The target is sporulation protein YqfC from Eubacteriales.

Target sequence: MKKNKTKNILIKSIKKGLTEGIELPNEIVLNIPLITIIGKNKIVIENFKNIVQYSNENIKVNTSCGIFEIVGKSLFLKELNKNKILIKGILKQFEFM

Starting minibinder sequence: SYSNMVLLPIEPKSDEERKELIEEAERMIKYLEDKAEKSTDPEDIEFLRAFAQALRRNKERLQ

Computed backbone of the complex, before any changes:
């Protein structure tokens, strides 16, 4: 069983959209972070809330799904705006905390 | 809005790590402020400057 009422409501909304052929609520779709990992040297994070910690070895990004942590070496932000972060470097570990 | 961005501090384990964190913050602050100066999107500018300010606060704690 997944965690709490908020996550259960999200799952129900997704199943309803798929079953009935209707669009998912925009707030739910737009609030979910999209995290793309390309090889071992790039991560793209979209739909994040804010940055919580930054160094060349550790980056933490707050999202609607929790804090996403990247651990590595020589990390830097190649592209950065309110909607998108492109992180490059030597990626060692990443996880939701 | 981004005016209250707070970055968790990193506690250095040595004087060498402290110096590296300060230098890293200085480079990133310069990058963010330069990017904000060249941007035309008000929300991006606010975000970039808030991030730079948070880094500056943490850098001052290290000094």
């Amino acid at each position: 069983m997944k965690k709490n009422k908020t996550k259960n409501i999200l799952i129900k909304s997704i199943k309803k959209g798929l079953t009935e052929g209707i669009e998912l609520p925009n707030e739910i779709v737009l609030n979910i972070p999209l995290i793309t990992i390309i090889g071992k040297n790039k991560i793209v994070i979209e739909n994040f809330k804010n940055i919580v910690q930054y160094s060349n070895e550790n980056i933490k990004v707050n999202t609607s799904c929790g804090i996403f942590e990247i651990v590595g070496k020589s990390l830097f932000l190649k592209e950065l705006n309110k909607n998108k972060i492109l992180i490059k470097g030597i990626l060692k570990q990443f996880e939701f905390m | 809005s981004y005016s209250n961005m707070v970055l968790l501090p990193i506690e250095p384990k040595s004087d060498e790590e402290r110096k590296e964190l300060i230098e890293e913050a200085e480079r990133m602050i310069k990058y963010l402020e330069d990017k904000a100066e060249k941007s035309t999107d008000p929300e991006d500018i606010e975000f970039l400057r808030a991030f730079a300010q948070a880094l500056r606060r943490n850098k001052e704690r290290l000094q």

All structures and outcomes described here are predicted rather than measured, and real binding may differ.

## Variant 1: E17R/D44N

With E17R/D44N, predicted binding moves upward from the starting design. Binder Glu17, in helix 1, has no stable partner, whereas Arg17 hydrogen-bonds to target Asn56 and forms a salt bridge with target Glu57. In helix 2, Asn44 gives up the aspartate's salt bridge to target Lys82 but keeps the hydrogen bond to its backbone. The new charge pair plausibly helps, although neither edit is tested alone. Both are carried forward.

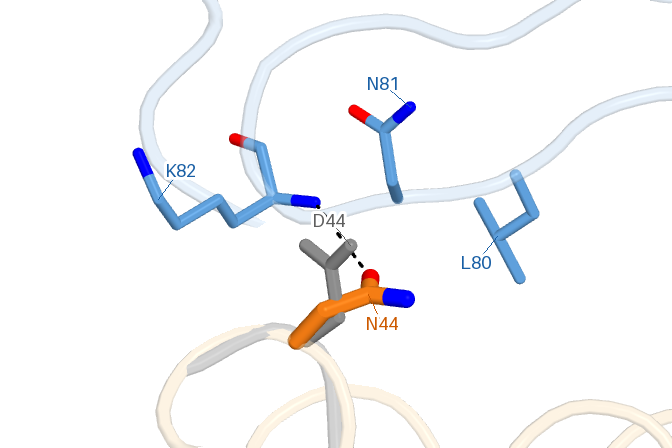
D44N beside target Leu80, Asn81 and Lys82, with the old side chain in gray, the new one in orange and target residues in blue. The close-ups each come from a single predicted structure, whose polar contacts are dashed; the text follows the consensus of the predictions, so the two can differ.

## Variant 2: Y2M/F51I

The modelled interaction of Y2M/F51I loses much of its strength against the best design so far. Before the edits, binder Tyr2, in the N-terminal loop, rests on target Lys82, and Phe51, in helix 2, covers a hydrophobic patch of target Ile51, Tyr54, Leu77 and Leu80. The variant cannot be placed reliably, so its contacts are unknown. A smaller, branched isoleucine may fit that patch poorly.

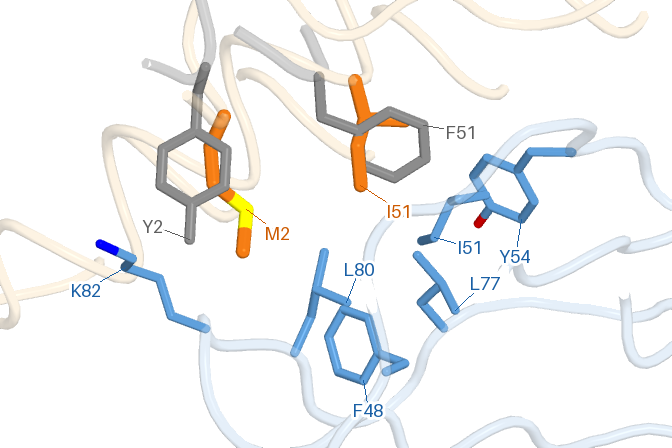
F51I and Y2M, with target residues including Ile51, Tyr54, Leu77, Leu80 and Lys82.

## Variant 3: E43F/L48A

The E43F/L48A variant, set against the best design so far, is predicted to be a weaker binder. Both edits lie in helix 2. Binder Phe43 still touches target Lys82 but cannot form the salt bridge that Glu43 makes, and Ala48 is too short to reach target Leu80 as leucine does. Either loss could account for the decline.

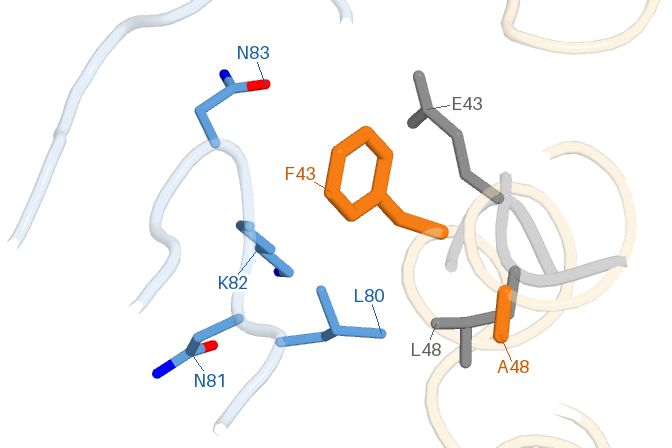
E43F and L48A beside target Leu80, Asn81, Lys82 and Asn83.

## Variant 4: M28F/Y31K

The M28F/Y31K variant is expected to bind far worse. In the binder's helix 1, Met28 lies against target Tyr54, and Tyr31 hydrogen-bonds to the backbone of target Lys78. No dependable arrangement emerges after the edits. A rigid ring may not fit where flexible methionine does, and the new lysine may be unwelcome near target Lys78.

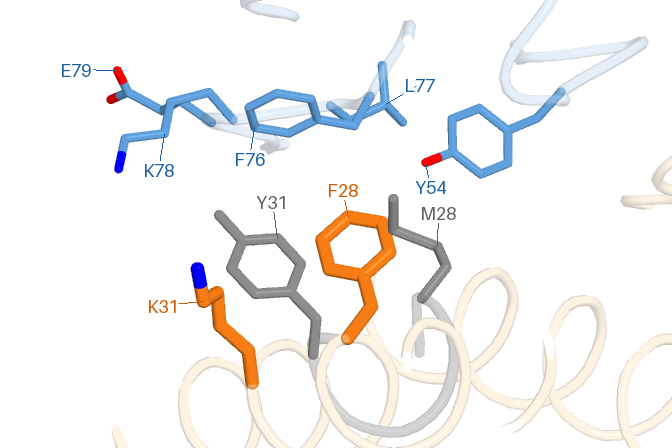
M28F and Y31K, with target residues including Tyr54, Leu77 and Lys78.

## Variant 5: M28W/K35Y

M28W/K35Y sharply weakens predicted affinity. Binder Lys35, in helix 1, only grazes target Glu79 and Leu80, so it has little contact to lose. The variant's position is uncertain, but a second setback with an aromatic residue at binder position 28 suggests limited room beside target Tyr54. The new tyrosine could also contribute.

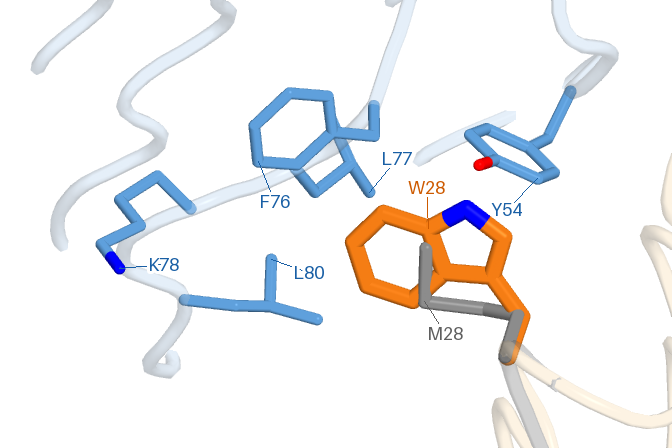
M28W laid onto the earlier design's pose, near target Tyr54, Phe76 and Leu77.

## Variant 6: K35H/F47Q

Relative to the best design so far, K35H/F47Q is predicted to bind much worse. While binder Lys35 is peripheral, Phe47 in helix 2 nestles against target Phe48, Leu80, Asn81 and Lys82. There is no trustworthy model of the new contacts, but polar glutamine is probably a poor substitute for that broad nonpolar ring.

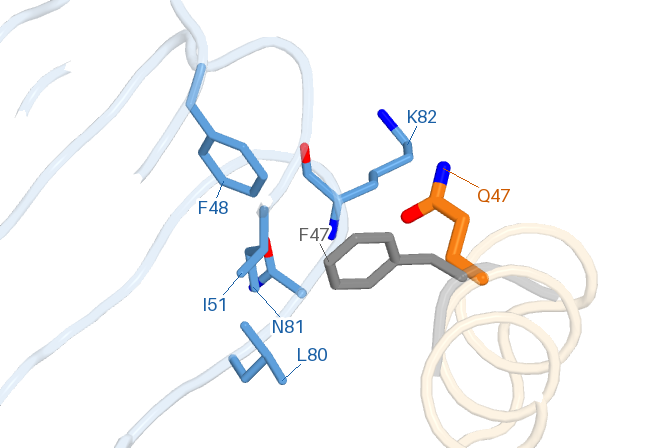
F47Q superimposed on the earlier design's pose, near target Phe48, Leu80, Asn81 and Lys82.

## Variant 7: E20Q/F47W/L55E

With E20Q/F47W/L55E, computed binding moves steeply downward. Beforehand, binder Glu20 in helix 1 hydrogen-bonds to target Asn56, Phe47 sits against target Phe48, and Leu55 in helix 2 brushes target Tyr54. The edited complex is too uncertain to interpret. Tryptophan may be too bulky, or the new glutamate may put a charge in nonpolar surroundings.

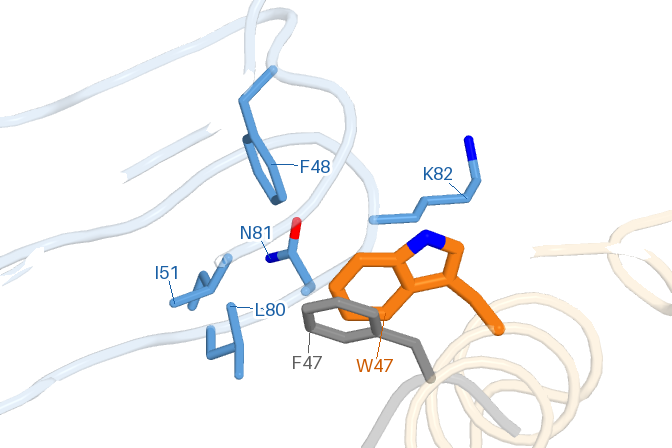
F47W among target Phe48, Ile51, Leu80, Asn81 and Lys82.

## Variant 8: S3A/V6E

The predicted interaction of S3A/V6E gains strength over the best design so far. In the binder's N-terminal loop, neither Ser3 nor Ala3 has a lasting target contact, and Glu6 skims target Ile51 and Val52 just as valine does. Elsewhere, binder Met28 regains a contact with target Leu77 lost in variant 1. Contacts at the edited positions do not explain the gain. Both edits are carried forward.

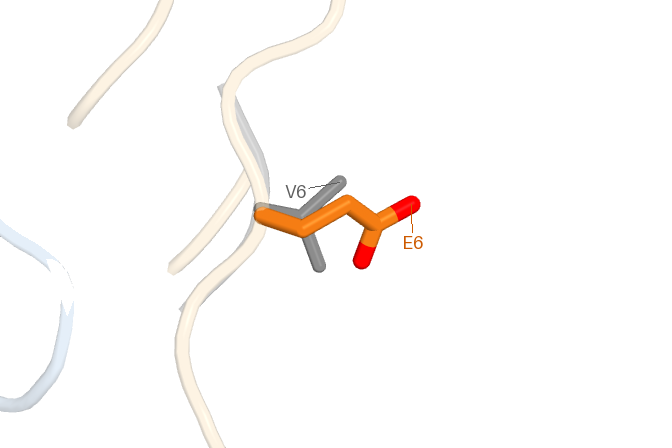
V6E, with no target residue close enough to be drawn.

## Variant 9: M28A/K35L

Set against the best design so far, M28A/K35L is a far weaker binder in the model. Binder Ala28 loses target Leu77 and scarcely reaches target Tyr54, while Leu35, like lysine, only grazes target Leu80. Together with variants 4 and 5, this suggests that position 28 needs a side chain both long and slender, although it is never edited alone.

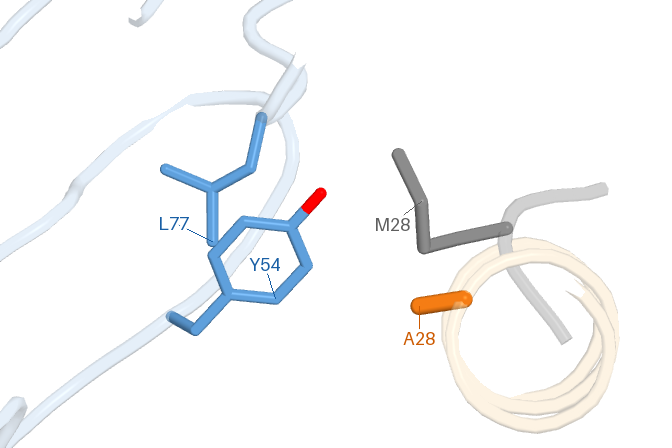
M28A beside target Tyr54 and Leu77.

## Variant 10: E43K/F51W

The E43K/F51W variant is predicted to bind much worse. Binder Lys43 loses the salt bridge to target Lys82, whose charge it now shares. Binder Trp51 keeps target Ile51, Tyr54 and Leu77, but both it and binder Phe47 lose target Leu80. Charge repulsion and an oversized ring are both plausible causes, and a new salt bridge from binder Lys35 to target Glu79 does not compensate.

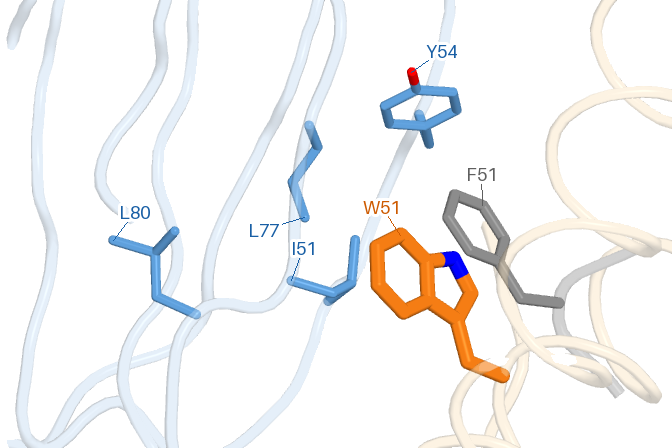
F51W with target Ile51, Tyr54, Leu77 and Leu80.

## Variant 11: L8I/Y31W/L48Y

L8I/Y31W/L48Y improves predicted affinity. In the binder's loop, Ile8 preserves the backbone-to-backbone hydrogen bond with target Val52 and adds packing against that residue. Binder Trp31 trades tyrosine's hydrogen bond for broad contact along target Leu77, Lys78, Glu79 and Leu80. Binder Tyr48 retains leucine's contact with target Leu80, hydrogen-bonds to its backbone and reaches target Asn81. The larger rings seem to suit this strand, though no single edit can take the credit. All three are carried forward.

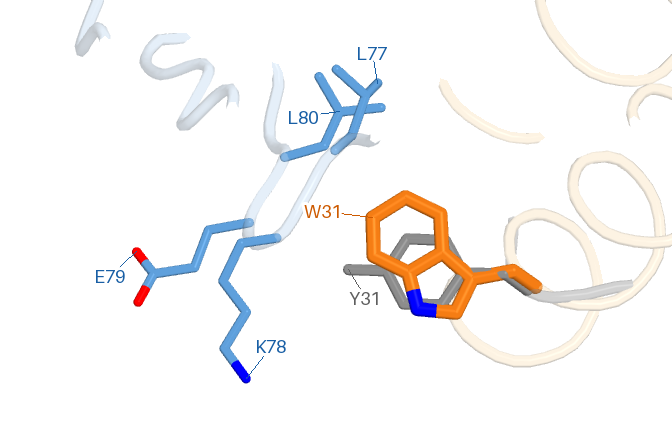
Y31W alongside target Leu77, Lys78, Glu79 and Leu80.

## Variant 12: I10R/E24D

Relative to the best design so far, I10R/E24D is expected to bind far worse. In the binder's loop, Arg10 touches target Gln53 and Ser55 as isoleucine does. In helix 1, Asp24 keeps the hydrogen bond to the backbone of target Asn56 but, one carbon shorter than glutamate, no longer lies against target Tyr54, Ser55 and Asn56. The lost packing may matter, as may the new charge at position 10.

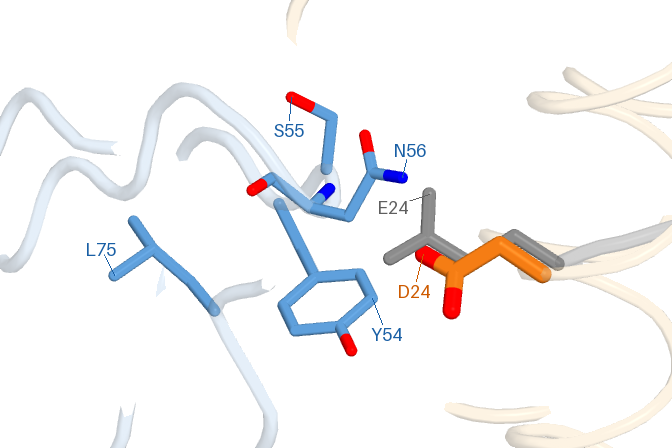
E24D near target Tyr54, Ser55, Asn56 and Leu75.

## Variant 13: E6D/R17L

With E6D/R17L, predicted binding moves downward. Binder Asp6, like glutamate, makes only glancing contact with target Ile51 and Val52. Binder Leu17 loses both arginine's hydrogen bond to target Asn56 and its salt bridge to target Glu57. This agrees with variant 1 in suggesting that a long, positive side chain is useful here.

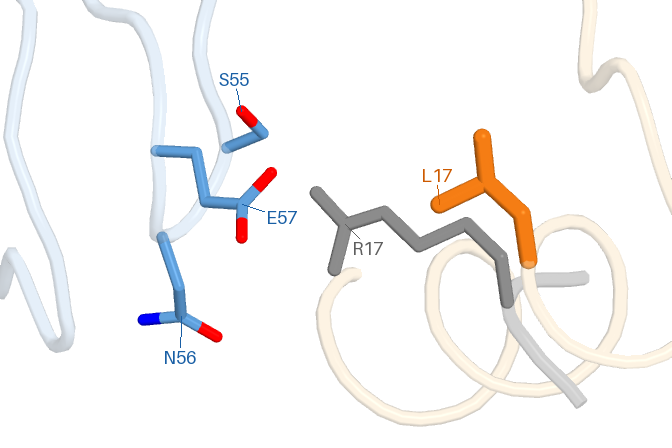
R17L near target Ser55, Asn56 and Glu57.

## Variant 14: E24Q/K35L

The modelled interaction of E24Q/K35L roughly keeps the strength of the best design so far. Binder Gln24 loses target Tyr54 but still lies against target Ser55 and Asn56, retaining the hydrogen bond to the latter's backbone and adding one to its side chain. Binder position 35 still only brushes target Leu80. Length and hydrogen bonding thus appear to matter more than charge at position 24. Neither edit is carried forward.

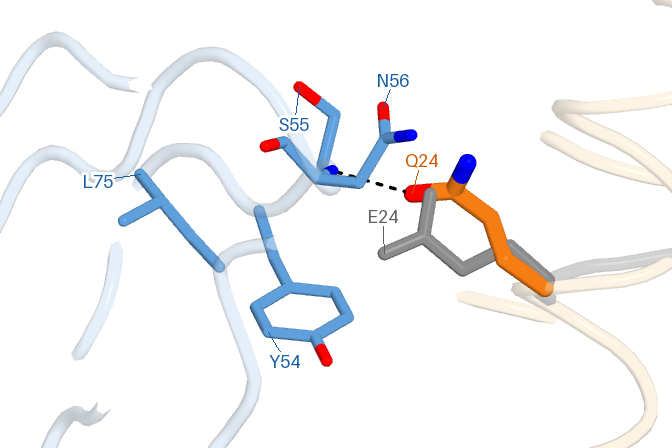
E24Q with target Tyr54, Ser55, Asn56 and Leu75.

## Variant 15: L21K/E24L

The L21K/E24L variant, set against the best design so far, is computed to be a much weaker binder. In helix 1, binder Leu21 hardly reaches target Ser55, whereas Lys21 hydrogen-bonds to target Asn56 and pairs with target Glu57. Binder Leu24 preserves glutamate's packing but cannot hydrogen-bond to the backbone of target Asn56. That loss, along with several lost contacts in the binder's loop, may outweigh the new interactions.

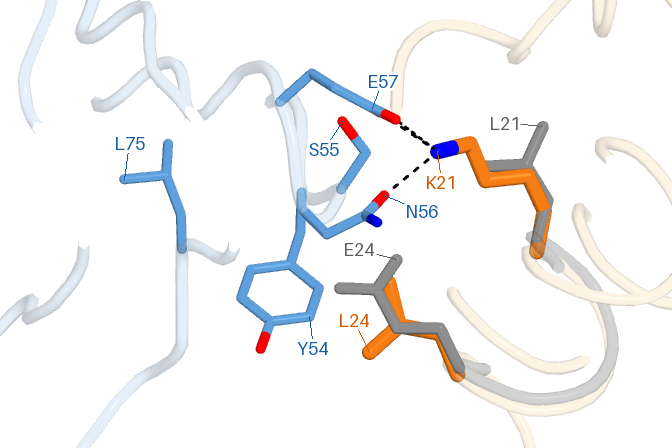
E24L and L21K beside target Tyr54, Ser55, Asn56 and Glu57.

## Variant 16: L32A/F47Y

The L32A/F47Y variant is predicted to bind far worse. In helix 1, binder Ala32 loses leucine's faint contact with target Leu80. Binder Tyr47 keeps target Leu80 and Asn81 but loses target Phe48 and Lys82. Its added hydroxyl may displace the ring, or the alanine may loosen the binder's own core.

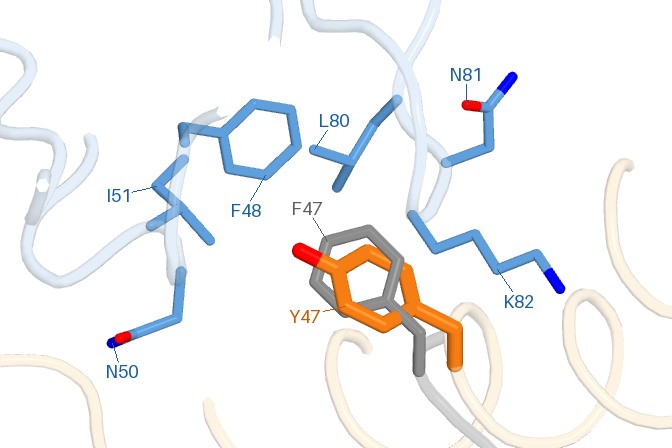
F47Y with target residues including Phe48, Leu80, Asn81 and Lys82.

## The resulting design

The best design overall is variant 11, which carries S3A/V6E/L8I/E17R/Y31W/D44N/L48Y. It is predicted to bind far better than the starting design, and its interface is modelled with confidence.

Final sequence: SYANMELIPIEPKSDERRKELIEEAERMIKWLEDKAEKSTDPENIEFYRAFAQALRRNKERLQ

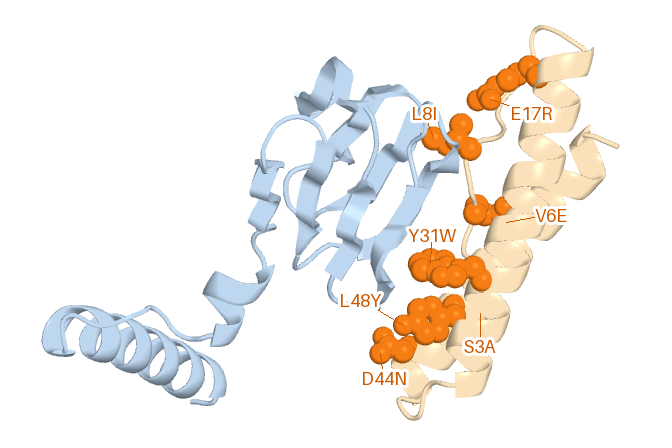
The whole final complex, with the target in pale blue, the binder in pale orange and side chains that differ from the start as orange spheres.

The predictions favor close-fitting nonpolar cover over target Phe48, Ile51, Tyr54, Leu77 and Leu80, supplied by binder Met28, Phe47 and Phe51. They also favor large aromatic side chains at binder positions 31 and 48, along the target strand from Leu77 to Asn81. In the binder's loop, hydrophobic Leu7, Ile8 and Ile10 follow the target strand from Ile51 to Ser55, held by a backbone hydrogen bond.

Around this center, the preferred binder residues are polar: arginine at 17 opposite target Glu57, glutamate at 43 and asparagine at 44 opposite target Lys82, and glutamate or glutamine at 24 to reach the backbone of target Asn56. Because the edits come in groups, each preference is an inference. On that basis, the predictions argue against resizing binder residues 28, 47 and 51, adding polarity at 47, making 24 shorter or nonpolar, and breaking the salt bridges at 17 and 43.